Q: The target is a DUF2141 domain-containing protein, with this sequence: MRTSITATLGVTTALLGGVLTATPAEAATTTLRAKIQVCAHGNYTAYAKVVTSTGSAIKLTQVPQGQCWTDSILIDSGAYKVWLFGLYNVSHKGFNVNPYGNQALTNGGATTDPPAFSFEALGTTTSPTFSVRVIK

The starting minibinder is: GSYTFSLIVKENGDVYLRITSEDGKQVEFFLFPNDPKQRKKMKIRIFRYKLDGVEFIIVVKGNKAKVYQKIGDKEPKLMMMIEYEN

The predicted pose of the binder on its target:
Amino acid sequence: MRTSITATLGVTTALLGGVLTATPAEAATTTLRAKIQVCAHGNYTAYAKVVTSTGSAIKLTQVPQGQCWTDSILIDSGAYKVWLFGLYNVSHKGFNVNPYGNQALTNGGATTDPPAFSFEALGTTTSPTFSVRVIK
Amino acid sequence: GSYTFSLIVKENGDVYLRITSEDGKQVEFFLFPNDPKQRKKMKIRIFRYKLDGVEFIIVVKGNKAKVYQKIGDKEPKLMMMIEYEN
């Protein structure tokens, strides 16, 4: 379960008593909104899985062939890993789009304005490939 | 082998590729400056890195990078393409 609080707990001050809620733990947890697009431009349905720096695993929307979809997720300040998967057209079992094993793509650390990532699933279920576009 | 590829977007917008081996060895390659005009002016850059009997070849041109894996004397195989958009 992820908890998200920004460094502006002045409300909290505001809200719940202001600066007194700005403990070291509060200052160590920054939550950001990451945008991740998946485009299924191969002959198969594709989706991404995201693993945050705290270990949370989030399965994103399955994107049918020929479509793109952008998910918005909450991440802790820090790097996250993305795996890209496809579904076989008959069995609907998942497969890793990266033929060399699992790959992780991260934003490299905490930031107040994380980049967006667009993953394009390409090729076929027997010869898949992908590309990634970093959008800032 | 098992490798982790990380795209590191610095606060200034510069983009690096980090390759981490299973045993924790790391290398970073500068892919793209944030400024699109600078990216268009830069010459093609090719990085080669051999790790645990596998060679990675990273070709950077403009706003795009291609990552190849070469094992032994076999032809390099394209692993991924990376593009910067801003």
């Amino acid at each position: 379960m992820r908890t998200s609080i920004t460094a502006t707990l002045g409300v909290t001050t505001a809200l719940l008593g202001g600066v007194l809620t700005a403990t070291p733990a509060e200052a160590a947890t920054t939550t950001l909104r990451a945008k991740i697009q998946v485009c299924a431009h191969g002959n198969y349905t594709a989706y991404a899985k995201v693993v945050t720096s705290t270990g949370s695993a989030i399965k994103l929307t399955q994107v049918p062939q020929g479509q793109c979809w952008t998910d918005s997720i909450l991440i802790d300040s820090g790097a996250y890993k993305v795996w890209l998967f496809g579904l076989y057209n008959v069995s609907h079992k998942g497969f890793n789009v990266n033929p060399y094993g699992n790959q992780a793509l991260t934003n490299g650390g905490a930031t107040t304005d994380p980049p967006a990532f667009s993953f394009e699933a390409l090729g076929t279920t027997t010869s898949p490939t992908f590309s990634v576009r970093v959008i800032k | 082998g098992s490798y982790t590829f990380s795209l590191i977007v610095k606060e200034n917008g510069d983009v690096y590729l980090r390759i981490t081996s299973e045993d924790g060895k790391q290398v970073e390659f500068f892919l793209f400056p944030n400024d699109p005009k600078q990216r268009k002016k830069m010459k093609i850059r090719i990085f080669r890195y051999k790790l645990d009997g596998v060679e990675f070849i990273i070709v950077v041109k403009g706003n795009k990078a291609k990552v190849y894996q070469k094992i032994g004397d076999k032809e390099p195989k394209l692993m991924m393409m990376i593009e910067y958009e801003n």

All structures and binding outcomes here are computed, not measured.

If p.Val9Ile/p.Ile82Phe/p.Tyr84Lys goes into the binder, is the complex more or less stable?

A: Far less stable, by prediction. In the starting design, binder Val9 touches target Pro115 and Lys136, Ile82 meets target Val132, and Tyr84 lies against target Val134 and Lys136. The mutant cannot be placed reliably, so the cause is unclear. The starting design remains the incumbent, the design on which new mutants are built.

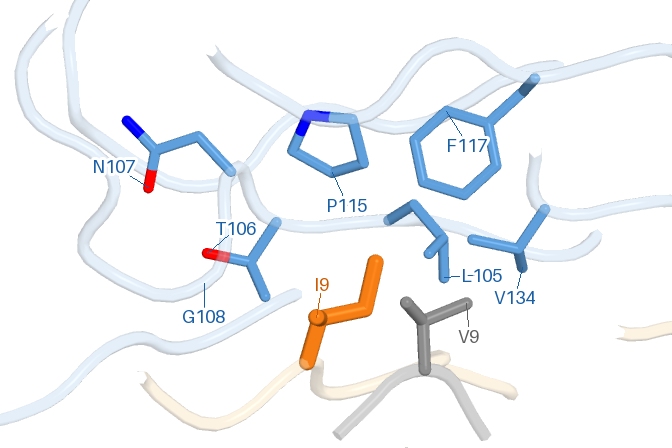
The binder's p.Val9Ile, old side chain gray and new orange, with target residues including Pro115, Phe117 and Val134 in blue. Only one of the repeated predictions is pictured each time, with dashes for its possible hydrogen bonds; the text counts only contacts that most of the models share.

Q: Does p.Phe5Tyr/p.Leu7Ile/p.Tyr84Trp reduce how well the binder holds onto the target?

A: Yes, the predicted hold is greatly reduced, and no dependable pose emerges. On the incumbent's first strand, Phe5 touches target Gln103, and Leu7 nestles among target Leu105, Phe117 and Val132. Isoleucine branches closer to the backbone and may fit that hydrophobic patch poorly, though either enlarged aromatic could also be responsible.

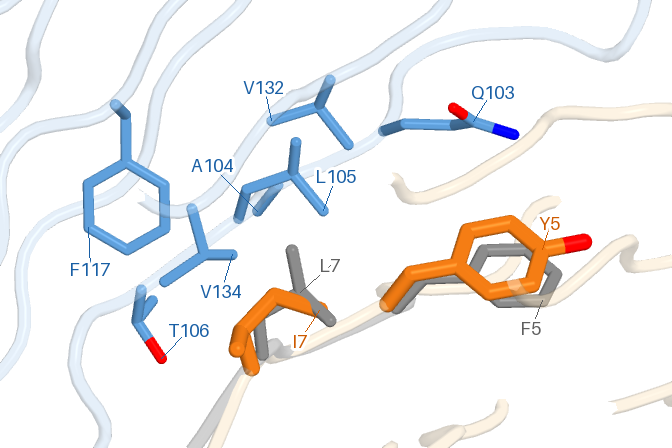
Binder p.Leu7Ile and p.Phe5Tyr, overlaid on the incumbent's pose, with target Gln103, Leu105, Phe117 and Val132.

Q: How does p.Met79Trp/p.Tyr84Met/p.Glu85Val alter the interaction?

A: The modelled interaction is greatly diminished. On the binder's seventh strand, Trp79 reaches beyond target Tyr100 to Asn98 and Gln103, and Met84 keeps the tyrosine's partners. Binder Val85, however, loses the salt bridge to target Arg133, the contact with Ile135 and the backbone hydrogen bond to Lys136. The binder also shifts, and its Lys77 leaves target Tyr100. These losses probably outweigh the added packing.

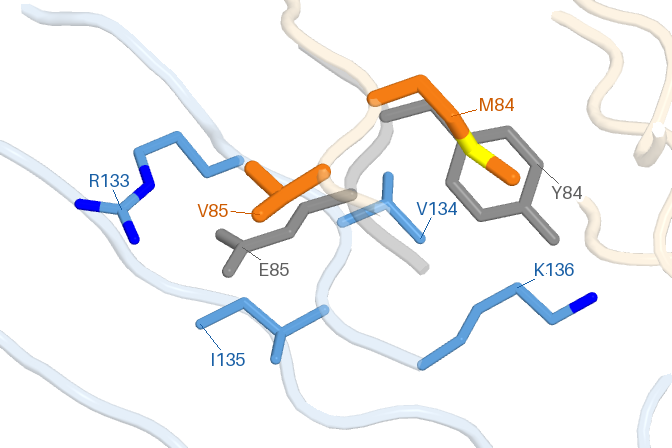
Binder p.Glu85Val and p.Tyr84Met beside target Arg133 through Lys136.

Q: With p.Leu7Glu/p.Gln69Val/p.Glu83Lys, is the complex more or less stable?

A: It is predicted to be much less stable, with no trustworthy pose. The old contacts suggest two problems: binder Glu7 would bring a charge into the hydrophobic patch, and binder Lys83 would face the equally positive target Arg133. Binder Gln69, which touches target Tyr100, is replaced too.

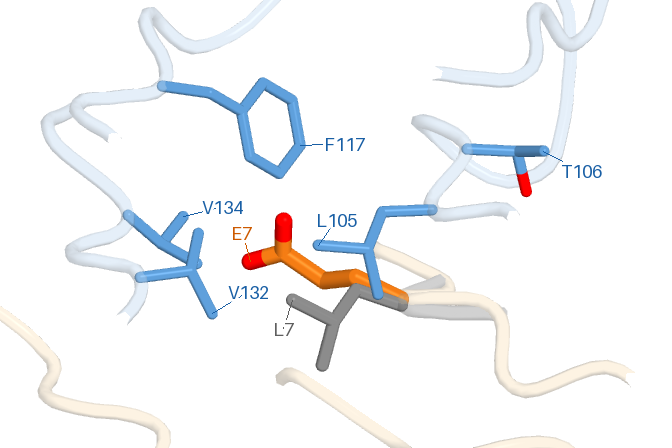
Binder p.Leu7Glu, overlaid on the incumbent's pose, with target Leu105, Phe117 and Val132.

Q: Does p.Ile8Ala/p.Leu78Val/p.Asn86Leu loosen the binder's hold?

A: Yes, the computed hold drops sharply. In the incumbent, Ile8 rests on target Gly108, Leu78 only grazes target Tyr100, and Asn86 meets target Lys136. Alanine may be too short to supply that packing, but the mutant's placement is too uncertain to tell.

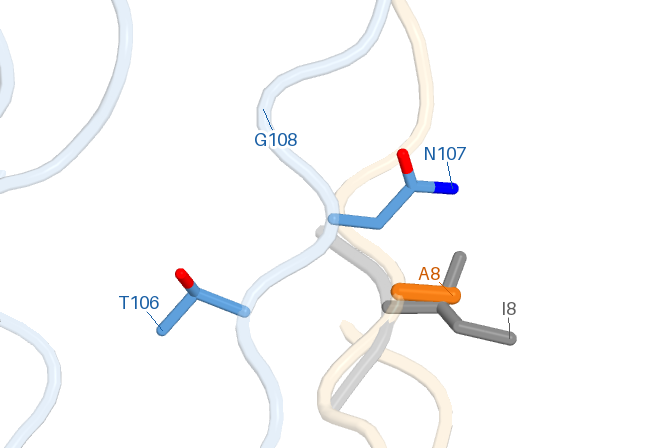
Binder p.Ile8Ala beside target Thr106, Asn107 and Gly108.

Q: State how p.Thr4Ser/p.Val9Ile/p.Glu83Asp alters the interaction.

A: It is strongly diminished in the prediction. Binder residue 4 moves from target Ala104 to Asn102, while binder Ile9 keeps target Pro115 and trades Lys136 for Phe117 and Val134. Binder Asp83 retains the glutamate's contacts, but Asn86 loses target Lys136. These modest rearrangements do not readily explain so large a drop.

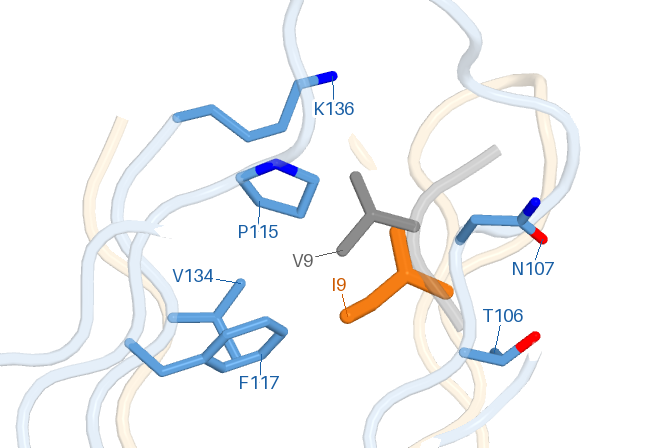
Binder p.Val9Ile with target Pro115, Phe117, Val134 and Lys136.

Q: Does p.Phe5Tyr/p.Tyr84Glu/p.Glu85Leu make the complex more or less stable?

A: Much less stable, as modelled. Binder Glu84 gains a salt bridge to target Lys136 but leaves Val134, and binder Leu85 gives up the salt bridge to target Arg133 and the backbone bond to Lys136. The binder shifts, its Tyr5 only skims the surface, and its Ile82 and Glu83 lose packing. A new charge pair apparently cannot compensate for a loosened strand.

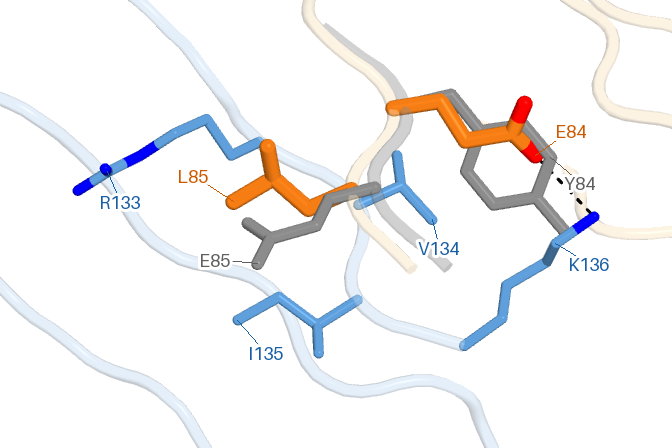
Binder p.Glu85Leu and p.Tyr84Glu, with the incumbent overlaid on the new pose, beside target Arg133 through Lys136.

Q: Does p.Ile8Val/p.Met80Val/p.Asn86Asp weaken the hold?

A: Yes, the expected hold is far weaker. Binder Val8 and Val80 still touch target Gly108 and Phe130, respectively. Binder Asp86 hardly reaches target Lys136, and binder Met81 loses target Ser131. The shorter valines may pack less fully, though the contacts explain little of the drop.

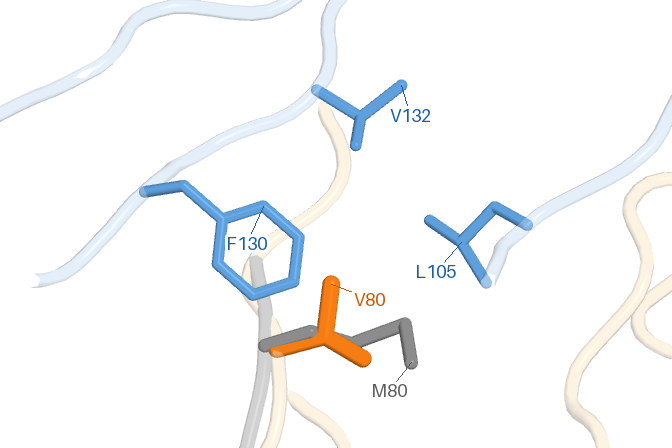
Binder p.Met80Val, with the incumbent overlaid on the new pose, near target Leu105, Phe130 and Val132.

Q: What does p.Gly1Met/p.Ser2Lys do to the interaction?

A: The predicted interaction is enhanced, and this mutant becomes the incumbent. Binder residue 1 now brushes target Asn102 instead of Tyr100, and residue 2 has no lasting contact before or after. Their own contacts do not explain the gain, which may reflect how the adjoining first strand settles.

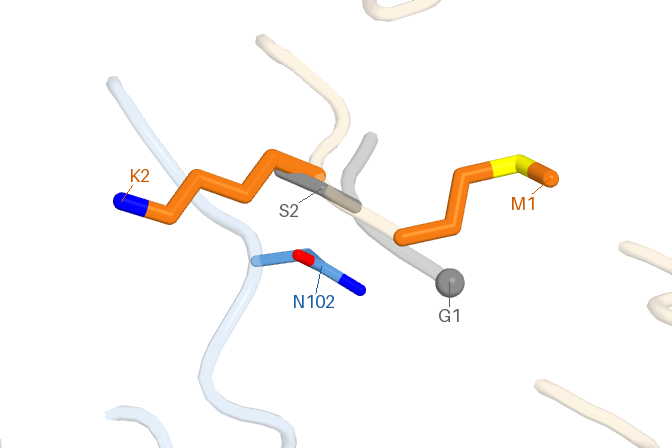
Binder p.Ser2Lys and p.Gly1Met with target Asn102.

Q: If p.Phe5Leu/p.Leu7Tyr/p.Met79Gln goes into this incumbent, is the complex more or less stable?

A: Far less stable, by prediction, with no reliable pose. The incumbent's Phe5 touches target Asn102 and bonds to the backbone of Ala104 and Leu105, while its Met79 makes only glancing contacts. Binder Leu7 sits against target Phe117 and Val132, where tyrosine may be too bulky or polar.

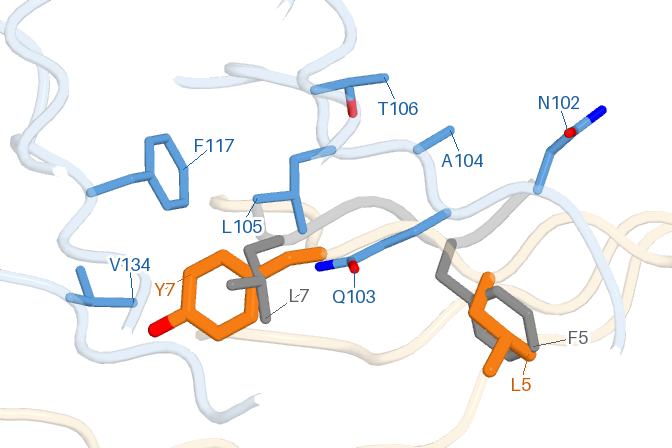
Binder p.Leu7Tyr and p.Phe5Leu with target Asn102, Ala104, Leu105 and Phe117.

Q: Does p.Tyr3Trp/p.Met79Asp/p.Tyr84Phe reduce the hold?

A: Yes, the modelled hold is reduced. Binder residue 3 exchanges a backbone bond with target Gln103 for packing against Tyr100, and binder Asp79 remains marginal. Binder Phe84 keeps target Val134 and Lys136, but the neighbouring Glu85 loses target Ile135. The lost backbone bond may matter, though no substitution is tested alone.

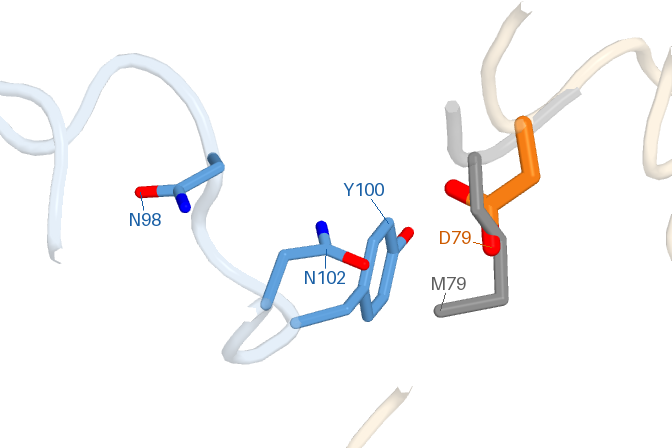
Binder p.Met79Asp near target Asn98, Tyr100 and Asn102.

Q: How does p.Phe5Asp/p.Ser6Thr/p.Ile8Leu alter the interaction?

A: It leaves the predicted interaction about the same, so the incumbent stays. Binder Asp5 loses the phenylalanine's backbone bonds, but Thr6 settles onto target Ala104, and Leu8 moves from target Gly108 to Thr106. Binder Tyr3 and Val9 pick up target Tyr100 and Phe117, respectively. Gains and losses seem to cancel.

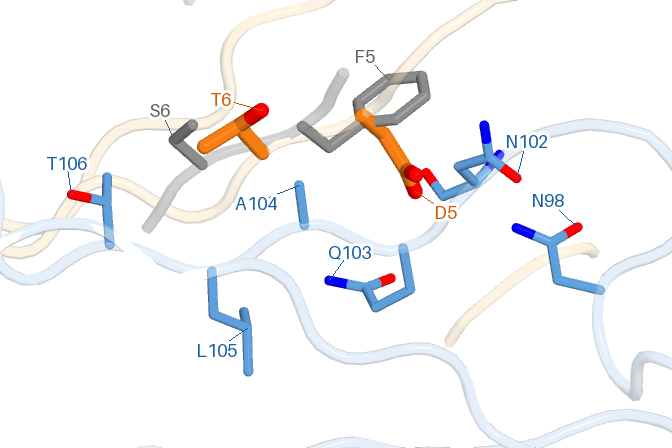
Binder p.Phe5Asp and p.Ser6Thr alongside target Asn102 through Thr106.

Q: Is the complex more or less stable with p.Lys2Asn/p.Glu83Asp/p.Glu85Phe?

A: Much less stable, as computed, and its arrangement is uncertain. The incumbent's Lys2 has no regular partner, but its Glu83 and Glu85 both touch target Arg133 and between them bond to the backbone of target Val132, Val134 and Lys136. Phenylalanine cannot supply Glu85's salt bridge, which plausibly contributes.

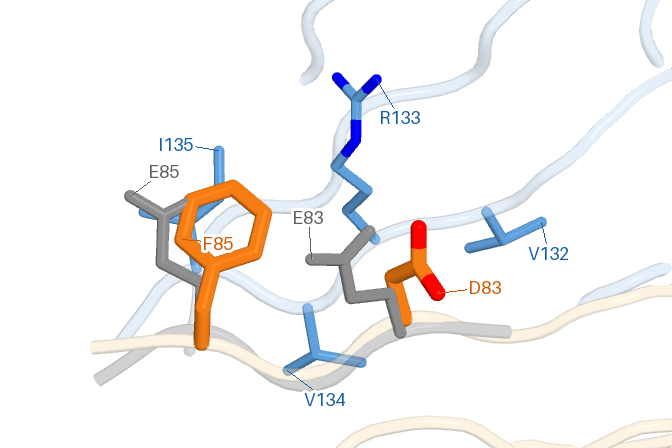
Binder p.Glu85Phe and p.Glu83Asp beside target Val132 through Ile135.

Q: Does p.Val9Ala/p.Tyr84Ile loosen the hold?

A: Yes, the predicted hold is far looser, without a credible pose. The incumbent's Val9 covers target Pro115, and its Tyr84 covers target Val134 and Lys136. Both replacements are hydrophobic but smaller, which suggests that size and shape matter here.

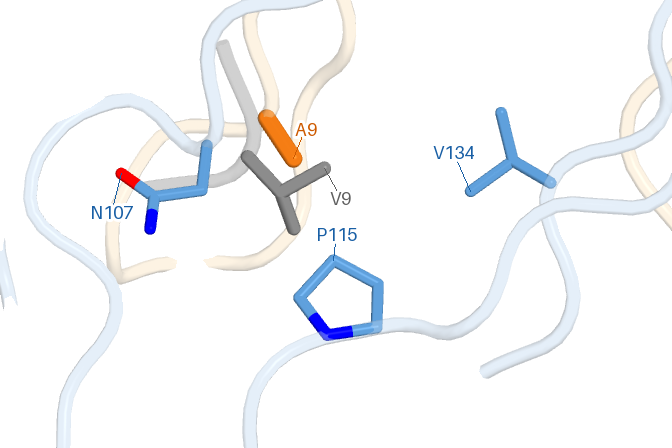
Binder p.Val9Ala with target Asn107, Pro115 and Val134.

Q: State how p.Thr4Glu/p.Arg18Lys/p.Gln26Ser alters the interaction.

A: The computed interaction is enhanced, and all three substitutions join the incumbent. Whereas binder Thr4 rests against target Ala104, the longer, negative Glu4 forms a salt bridge with target Lys81. Binder residues 18 and 26 make no persistent target contact in either form, so the bridge is the likeliest explanation, though it is not isolated.

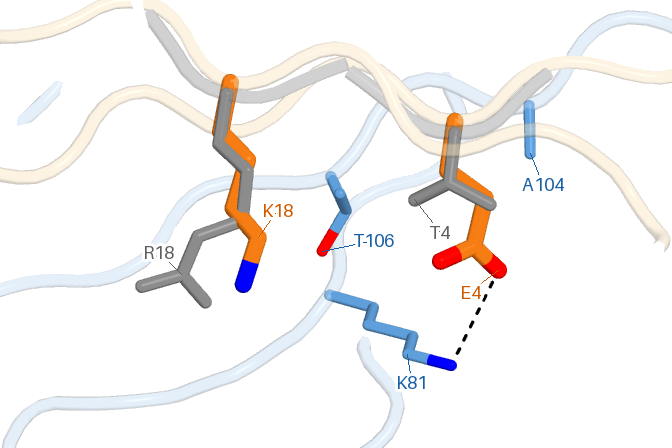
Binder p.Thr4Glu and p.Arg18Lys with target Lys81, Ala104 and Thr106.

Q: If p.Tyr3Phe/p.Gln69Met/p.Lys77Phe goes in, is the complex more or less stable?

A: More stable, by prediction, making this the incumbent. Binder residue 3 trades packing against target Gln103 for backbone bonds to Tyr100 and Asn102. Binder residues 69 and 77 still touch target Tyr100, now with nonpolar side chains that probably suit its ring better, and binder Lys2 joins them. Binder Phe5 and Leu7 gain backbone bonds to target Asn102 and Ala104, respectively, although binder Met79 and Ile82 lose packing. The credit belongs to the set.

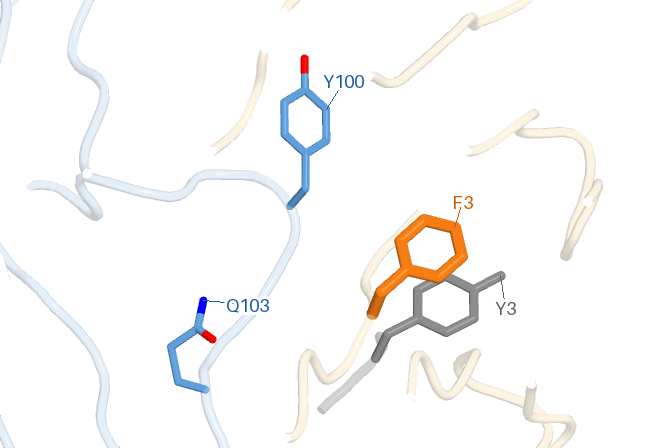
Binder p.Tyr3Phe with target Tyr100 and Gln103.

Q: Does p.Phe3Gln/p.Phe5Tyr/p.Glu11Gln reduce the hold?

A: Yes, the expected hold is reduced. Binder Gln3 and Tyr5 lose the backbone bonds to target Tyr100, Asn102 and Ala104, with Tyr5 leaning on target Gly101 instead. Binder Gln11 keeps target Gly109 and adds a backbone bond to Gly108, apparently too little to offset the lost pairing. Side chains thus seem to influence even bonds made by the backbone.

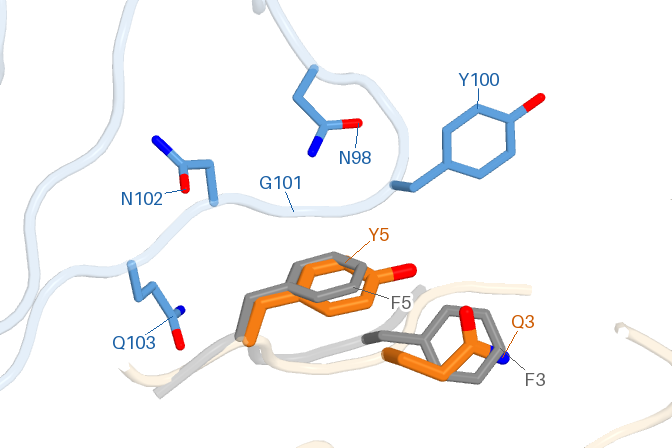
Binder p.Phe5Tyr and p.Phe3Gln near target Tyr100 through Gln103.

Q: What does p.Phe5Ser/p.Leu7Asn do to the interaction?

A: The modelled interaction is greatly diminished. Both binder positions lose their backbone bonds, and Asn7 leaves target Leu105, Phe117 and Val132 for Val134. Binder Lys2, Phe3 and Glu4 also lose contacts. Since the mutant carrying Asp5 breaks even in an earlier background, the polar residue at position 7 is the stronger suspect.

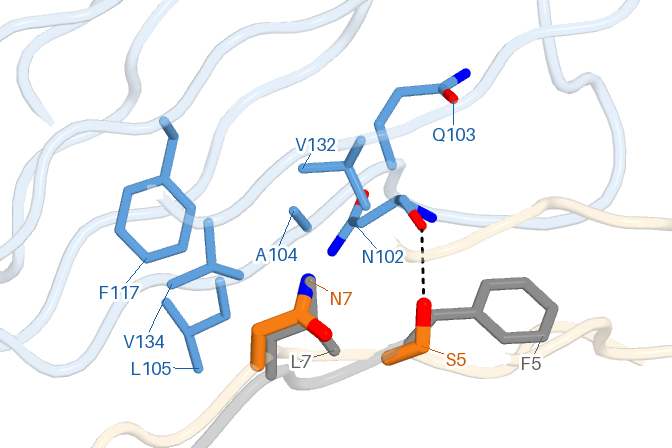
Binder p.Leu7Asn and p.Phe5Ser with target Ala104, Leu105, Phe117, Val132 and Val134.

Q: Which design is best overall?

A: The incumbent carrying p.Gly1Met/p.Ser2Lys/p.Tyr3Phe/p.Thr4Glu/p.Arg18Lys/p.Gln26Ser/p.Gln69Met/p.Lys77Phe is predicted to bind far better than the start, with a confidently modelled interface. Its sequence is: MKFEFSLIVKENGDVYLKITSEDGKSVEFFLFPNDPKQRKKMKIRIFRYKLDGVEFIIVVKGNKAKVYMKIGDKEPFLMMMIEYEN

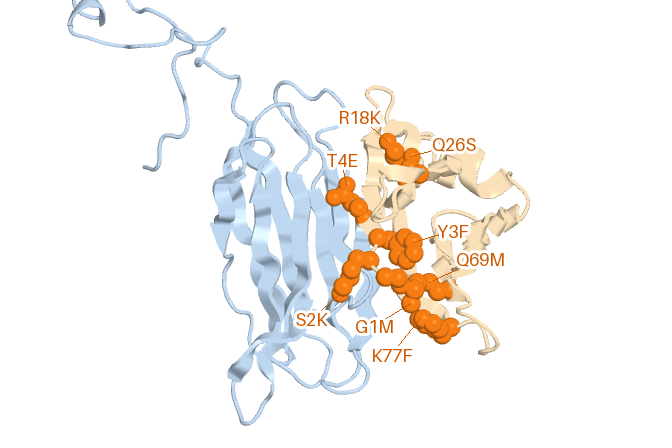
The whole final complex, target pale blue and binder pale orange, with side chains that differ from the start as orange spheres.

Q: What does this target want from a binder?

A: The predictions favor two strands paired with the target's backbone: binder residues 3, 5, 7 and 9 along target Tyr100 to Gly108, and binder residues 81, 83 and 85 along target Val132 to Lys136.

Among binder side chains, they favor Leu7 and Val9 on the hydrophobic patch around target Phe117, and Tyr84 across target Val134 and Lys136. Glutamates suit positions 83 and 85 beside target Arg133, and position 4 opposite target Lys81. Nonpolar Met69 and Phe77 around target Tyr100 are favored together with Phe3, while the ring at position 5 appears less essential.

They disfavor polar or reshaped side chains at binder position 7, resizing Val9, replacing Tyr84 or either neighbouring glutamate, and disrupting the strand pairing. Because every mutant combines substitutions, each of these preferences remains an inference.